# Fitting a minibinder to a charged, loop-rich surface

How does a small helical protein hold on to a surface where acidic and basic side chains lie close together, mixed with aromatic rings and polar loops? Every charge or hydrogen-bonding group it covers gives up some water and needs a suitable partner in return. That is the problem posed by our target, a DUF1579 domain-containing protein from Alphaproteobacteria.

The target sequence: MTDRTFLQLNGSWNADPNDPAPEVREDGSKLSLQFGLNHSAYEATTDEKGLLAFGGCSEWRLGSTNDEGWYRGQCRYSGIAPAWGEFYEIVGADPLAHAPTDWKVTNRVDAGKRHFLFYLRDETFECFADEWAFSRQR

The starting minibinder, 93 residues long: RSPLERKLESIVSYLLRDAPPEVARVVRAAEEKLVEDARAAGRGDPAALERIRNRLRELAAMPKYRSDPEARRVIYEGILEIFEDPELRAALR

Structure prediction before any mutation:
Amino acid sequence: MTDRTFLQLNGSWNADPNDPAPEVREDGSKLSLQFGLNHSAYEATTDEKGLLAFGGCSEWRLGSTNDEGWYRGQCRYSGIAPAWGEFYEIVGADPLAHAPTDWKVTNRVDAGKRHFLFYLRDETFECFADEWAFSRQR
Amino acid sequence: RSPLERKLESIVSYLLRDAPPEVARVVRAAEEKLVEDARAAGRGDPAALERIRNRLRELAAMPKYRSDPEARRVIYEGILEIFEDPELRAALR
């Protein structure tokens, strides 16, 4: 049964649509995604970076599909998610949640984890984790 | 006007259909630069098409349009048409 919904989590920020340059760092079950901020449509400076920190991360992936591919049905949840380019939590029953085969496992305990997804220009980031937080970096 | 210029003007016309004045001003300024880059592409500037792609992405990220799935679809389908339609690409030669 499929009853998933996409909850958009970003409001006052987003990644640079042309050069987000995402970098993932693992530290045990803590995971961070650093990226360039959108300075043309949001309050940010040209070189300013954002950081998404995920606590209790059990697995993550950075898929190689991109924004144009989303509109061709090539990305995770193409035609299903409300829009490309946003940061989502996916809530509810979703038989596609673990369908990819390239998850990087950081902790084998994944019961009750929240599912996060961030569409970037050239990559789609996903993880399962307990919590998230956004902060700005210099 | 080249076929690329007409395509870009068509995309912008769609975005302007219900744009409030402050959004319309930004979009019209972007159109001027898109047309300049279309002409540069016709003159053989190898970076002009990438500048067009990037500017269209910036328009899709504007607050008015980032929450409008149809506007985003129009922009991104426009990008795909520009970069994958042999007739549009041939017209740049």

The binder meets the target with helix 3, helix 4 and the loop between them. We compare each design with the parent sequence, meaning the best one so far. Structures and outcomes alike come from computation, not experiment.

## Y76K

Does Y76K gain or lose affinity against the parent sequence? It is predicted to lose a great deal, so Tyr76 stays. This helix 4 tyrosine hydrogen-bonds to the target's Asp67 and lies against Asp67, Glu68 and Tyr71. Lysine might seem a good match for those acids, yet the design has no reliable bound arrangement. A flexible charge apparently cannot stand in for the ring and its hydroxyl.

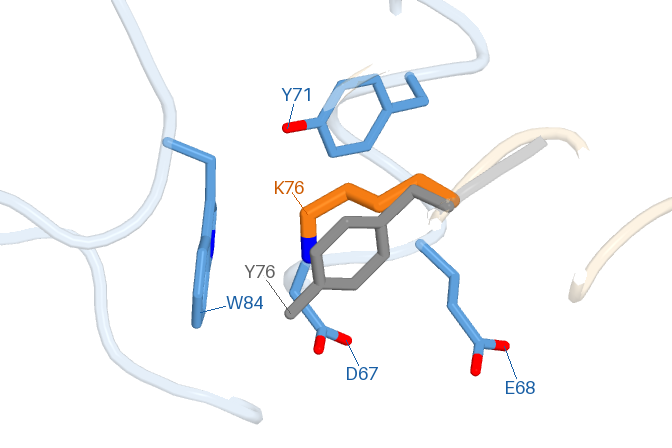
Y76K laid onto the parent's pose, with the old side chain gray, the new one orange, and target Asp67, Glu68, Tyr71 and Trp84 blue. Each close-up shows one of several predicted models, with close polar atoms joined by dashes; the text counts only contacts that most of the models share.

## R53E

Is R53E, on helix 3, worth making? Probably not: predicted binding falls sharply, and we keep arginine. Binder Arg53 forms a salt bridge with target Glu68 but also sits near target Arg121, another positive charge. With glutamate, the binder cannot be placed with confidence. Turning the salt bridge into a repulsion likely costs more than any relief near Arg121 returns.

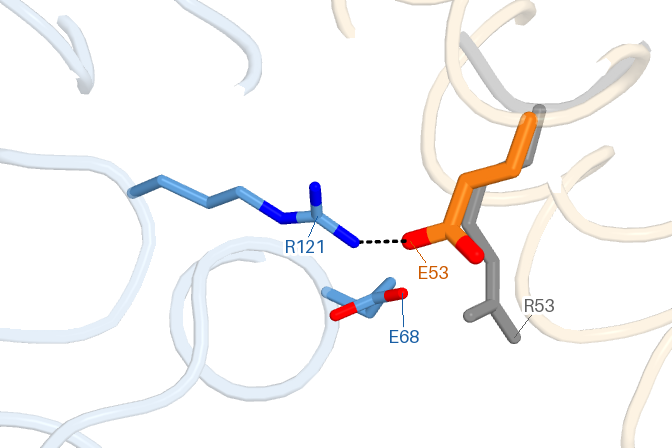
R53E with target Glu68 and Arg121.

## R66L

Does R66L tend to improve or spoil binding? Here it is predicted to spoil it badly, and the change is dropped. From the binder's loop, Arg66 hydrogen-bonds to the backbone of target Gly11 and to target Tyr42, against which it also rests. Leucine's side chain can make neither bond, which may be why no dependable complex emerges with this parent sequence.

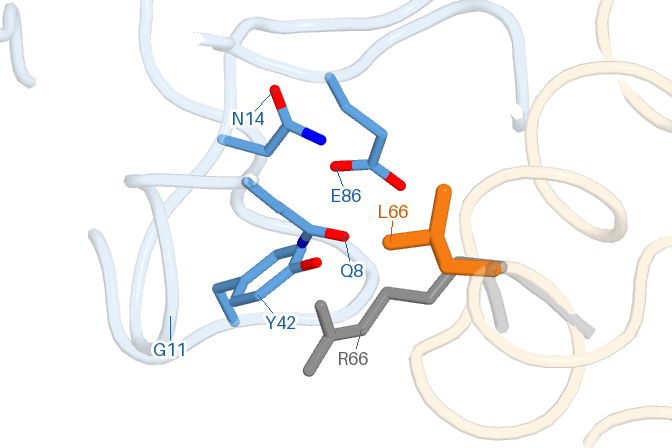
R66L with target Gln8, Gly11, Asn14, Tyr42 and Glu86.

## F83G

Which way does affinity move with F83G? The prediction is a gain, and this design becomes the parent sequence. Neither residue at this helix 4 position keeps contact with the target. Elsewhere, binder Pro63 now meets target Tyr42, binder Arg66 shifts its packing from Tyr42 to target Glu86, and binder Arg53 is no longer close to target Arg121. The binder may be settling differently, though the contacts offer no direct explanation.

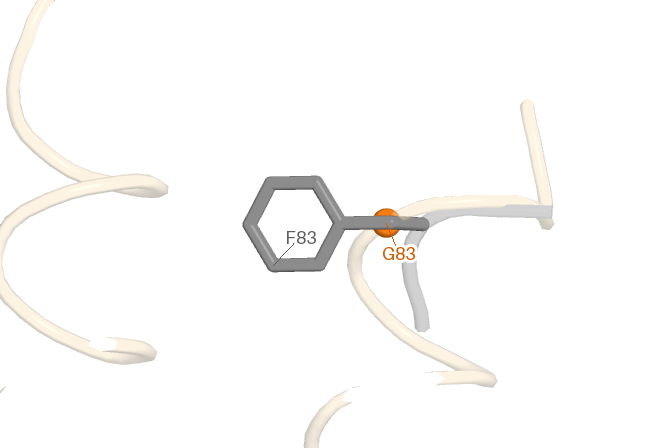
F83G, with no target residue close enough to draw.

## N54E

Would N54E pay off? Probably not; binding is predicted to fall, so Asn54 stays. Both residues at this helix 3 position lie against target Asn18 and make a backbone hydrogen bond to it. The contacts are unchanged and do not explain the loss.

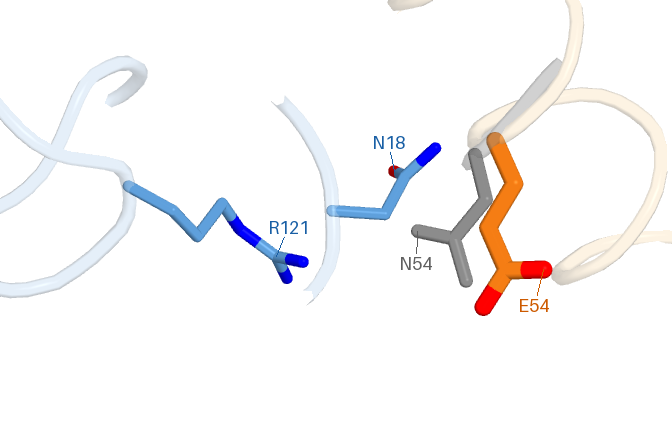
N54E with target Asn18 and Arg121.

## Y76L

Does Y76L help or harm binding? It is predicted to do great harm, and we retain tyrosine. In the parent sequence, Tyr76 hydrogen-bonds to target Asp67 and presses against Asp67 and Tyr71. The leucine design finds no convincing placement, which suggests that a hydrophobic side chain alone is not enough.

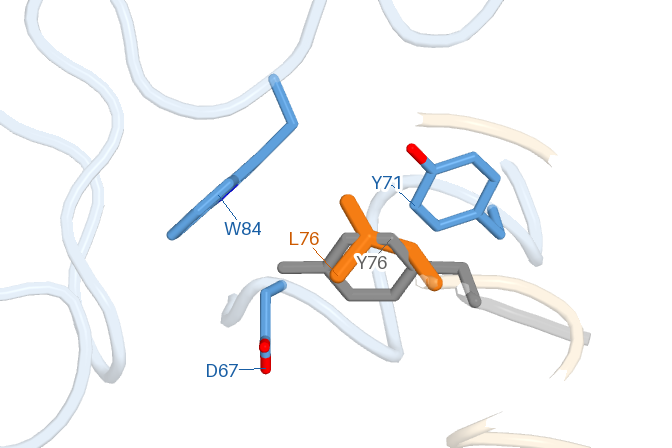
Y76L with target Asp67, Tyr71 and Trp84.

## L80I

Is affinity gained or lost with L80I? A gain is predicted, and we carry the change forward. In the parent sequence, Leu80 on helix 4 touches only target Glu68, whereas isoleucine also reaches target Arg72. Charged side chains have hydrocarbon stems, and isoleucine, which branches closer to the backbone, may fit against these better. Binder Arg66 also picks up a contact with target Gln8.

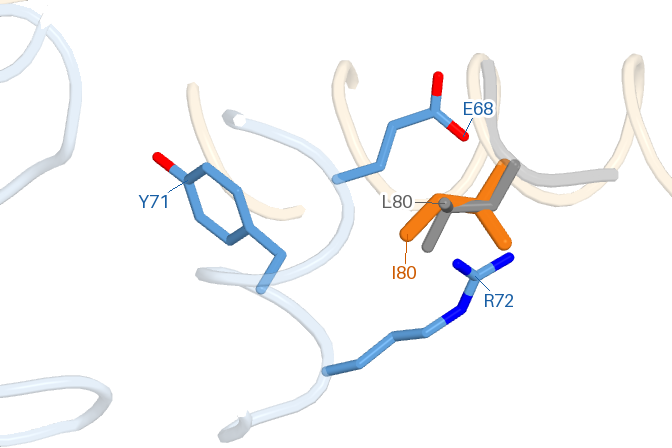
L80I with target Glu68, Tyr71 and Arg72.

## E58D

Is there a case for E58D, on helix 3? Probably not, since predicted binding drops; Glu58 remains. The glutamate only grazes the target's Pro17, Asn18 and Ser40, while aspartate hydrogen-bonds to Asn18. Binder Arg66 also regains its packing against target Tyr42. However, binder Ala61, Pro63 and Arg66 lose contact with target Pro17, Tyr42 and Gln8, respectively. The new bond seems to come at the expense of the surrounding fit.

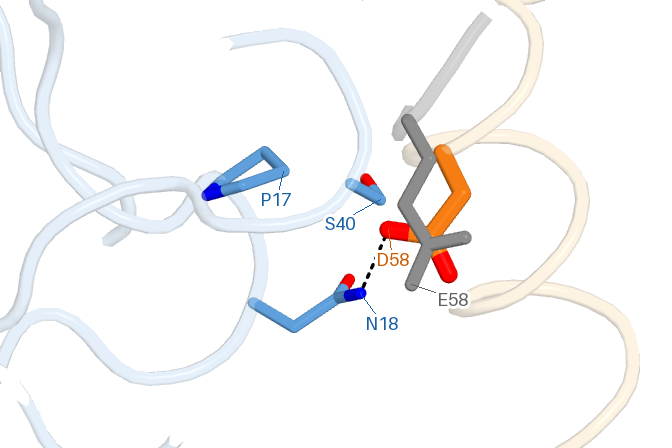
E58D with target Pro17, Asn18 and Ser40.

## R66S

Should R66S improve binding or spoil it? It is predicted to do neither, and the parent sequence stands. Arg66 lies against the target's Gln8 and Gly11 and hydrogen-bonds to Gly11 and Tyr42. Serine merely brushes target Tyr42, Ala83 and Glu86, and binder Ile80 loses touch with target Arg72. Evidently this parent sequence can spare the arginine's bonds.

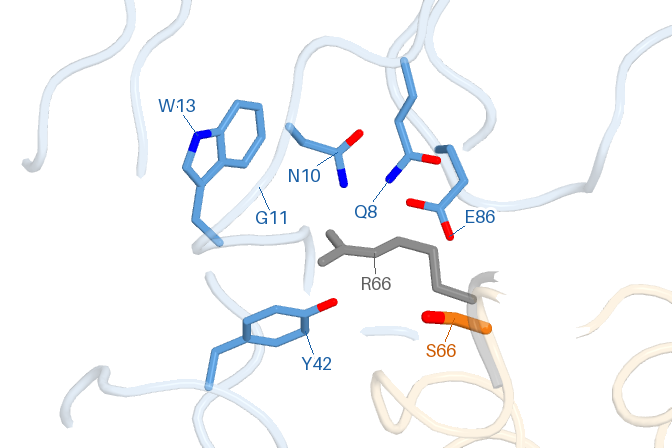
R66S with target Gln8, Gly11, Tyr42 and Glu86.

## K64Y

Does the K64Y design lose or gain affinity? It is predicted to gain, and becomes the parent sequence. Neither lysine nor tyrosine at this loop position makes lasting contact with the target, but the binder's neighbouring Pro63 now rests against target Ala41. We can infer an indirect effect, perhaps through the shape of the loop.

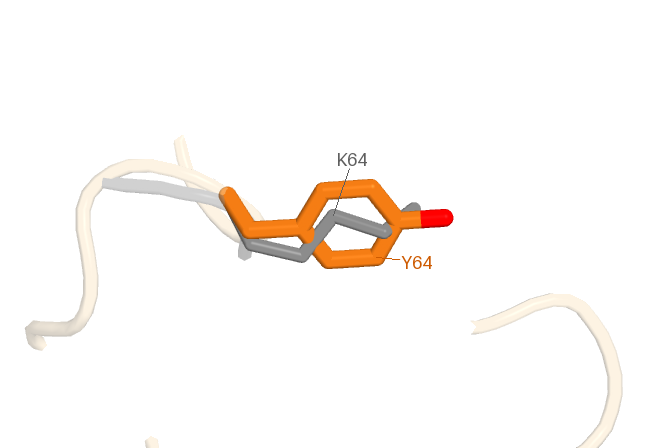
K64Y, with no target residue near enough to be shown.

## R73V

Is R73V, on helix 4, worth having? Not for binding: no real change is expected, so we leave it out. Arg73 scarcely reaches target Tyr71, whereas valine sits against it. A hydrophobic group beside an aromatic ring is reasonable chemistry, but an added contact need not bring an advantage.

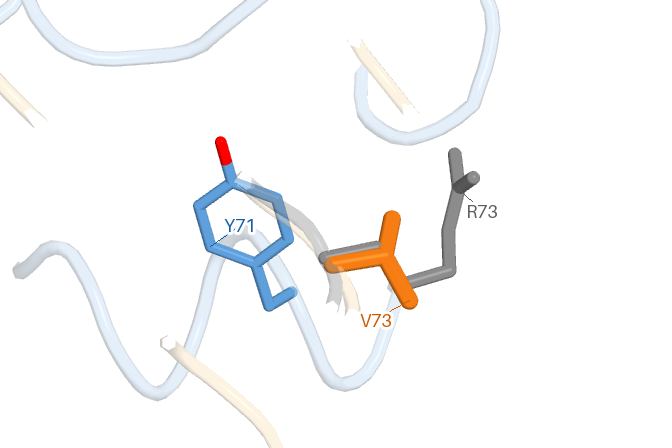
R73V with target Tyr71.

## A61L

Does A61L strengthen or weaken binding? It seems to do neither in the prediction, and Ala61 stays. Alanine on helix 3 touches target Pro17. Leucine keeps that contact and adds target Trp84, while binder Arg73 settles against target Tyr71. There appears to be room for a larger side chain, but little reward.

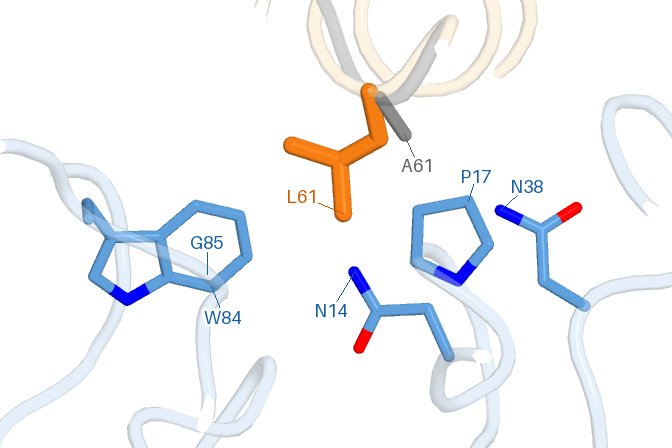
A61L with target Asn14, Pro17, Asn38, Trp84 and Gly85.

## R66L in the current parent sequence

With F83G, L80I and K64Y in place, does R66L gain or lose affinity? Neither gain nor loss is predicted, and we keep Arg66. Leucine trades arginine's contacts with the target's Gln8, Gly11 and Tyr42 for packing against Glu86, and binder Arg72 loses contact with target Ala83. The same change was very damaging in the starting design. Perhaps the intervening changes make the binder less reliant on this arginine, so a verdict from one parent sequence may not transfer to another.

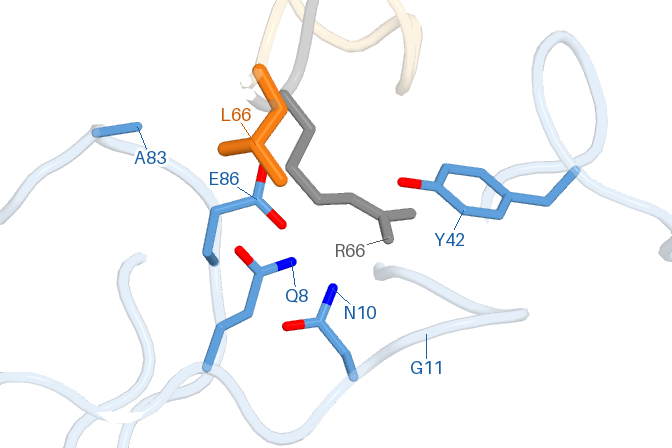
R66L with target Gln8, Gly11, Tyr42, Ala83 and Glu86.

## Y76R

Would Y76R be worthwhile? Probably not; a steep fall in binding is predicted, and tyrosine stays. Arginine has a flat, hydrogen-bonding tip that might in principle serve the target's Asp67 and Tyr71, as tyrosine does. Yet, as with lysine and leucine, no trustworthy complex results. The site seems to need the aromatic ring, its hydroxyl, or both.

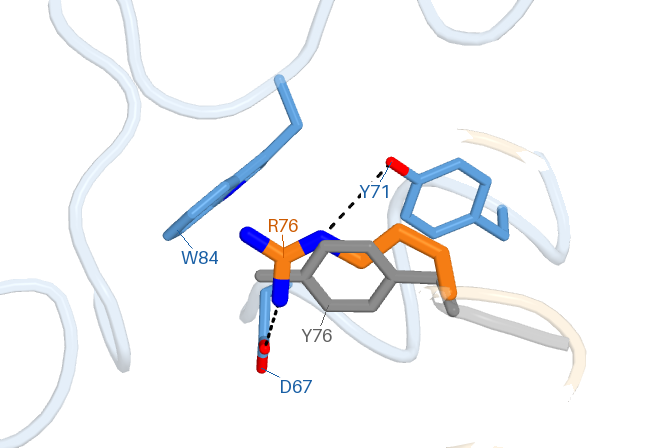
Y76R with target Asp67, Tyr71 and Trp84.

## R66M

Is R66M likely to improve binding or spoil it? It is predicted to spoil it, and we set it aside. Methionine gives up arginine's contacts with the target's Gln8, Gly11 and Tyr42 and lies against Glu86. Leucine does the same without penalty in this parent sequence, so the lost bonds alone cannot explain the result.

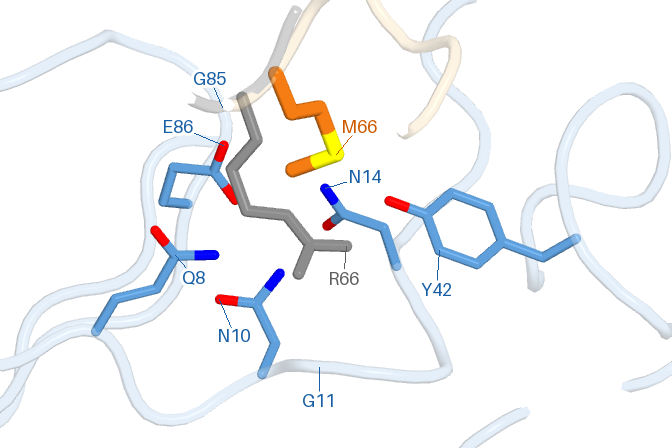
R66M with target Gln8, Gly11, Tyr42 and Glu86.

## E84L

Is E84L, on helix 4, worth adopting? Not for binding, which is expected to stay about level, so Glu84 remains. The glutamate forms a salt bridge with target Arg72, which leucine only skims. Salt bridges compete with water, and this one may contribute little overall.

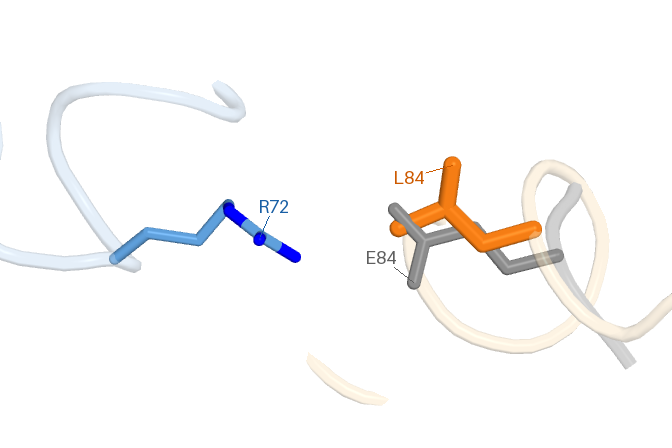
E84L with target Arg72.

## I80K

Does I80K raise or lower affinity? A loss is predicted, and we keep isoleucine. Ile80 fits against the target's Glu68 and Arg72. Lysine gives up that packing and brings a positive charge close to the same arginine, while binder Arg66 stops packing against target Gly11. Repulsion and poorer fit are both plausible causes.

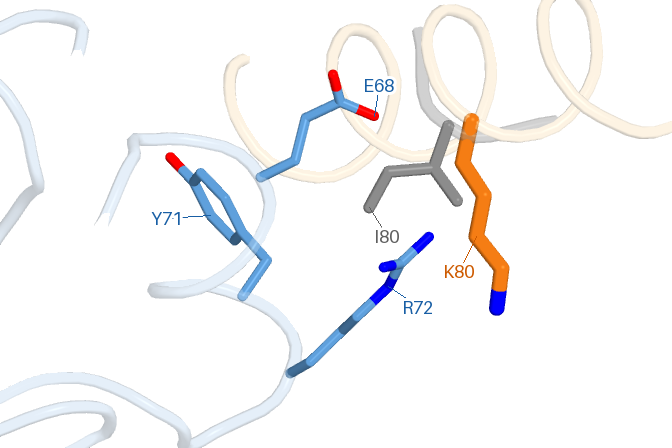
I80K with target Glu68, Tyr71 and Arg72.

## What this target wants from a binder

The best design carries F83G, L80I and K64Y. Its interface is modelled with confidence, and it is predicted to bind far better than the starting design.

Its sequence: RSPLERKLESIVSYLLRDAPPEVARVVRAAEEKLVEDARAAGRGDPAALERIRNRLRELAAMPYYRSDPEARRVIYEGIIEIGEDPELRAALR

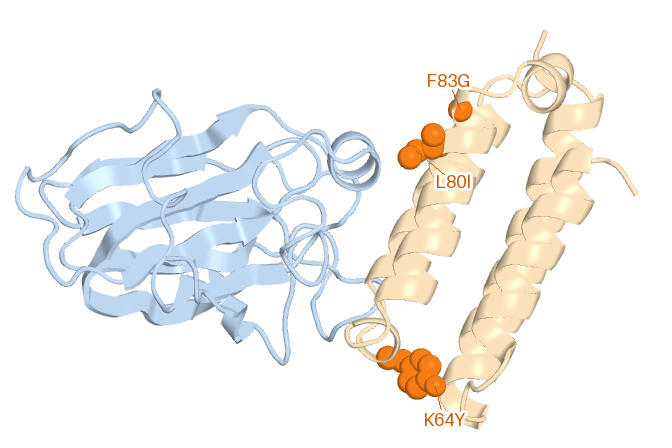
The whole final complex, with the target pale blue, the binder pale orange and the side chains that differ from the start as orange spheres.

The predictions favor a binder anchored on the target's Asp67, Glu68, Tyr71 and Arg72. That means tyrosine at binder position 76, arginine at 53 to pair with Glu68, and a branched hydrophobic residue at 80, where isoleucine outdoes leucine. Binder Arg57 also pairs with target Asp67 and Glu68, binder Ile79 rests against Glu68, and binder Arg72 pairs with target Glu86, though no design tests these three.

Near the target's loops, the predictions favor the binder's Asn54 over glutamate and Glu58 over aspartate, along with a loop that sets Pro63 against target Ala41 and Tyr42. Binder Tyr64 and Gly83 appear to help indirectly. Arginine is the safest choice at 66, although its importance depends on the rest of the sequence. Extra hydrophobic contact at 61 or 73 brings no predicted gain, and the salt bridge at 84 looks dispensable.

Above all, the predictions argue against lysine, arginine or leucine at 76 and glutamate at 53, and less strongly against methionine at 66 and lysine at 80, beside the target's Arg72.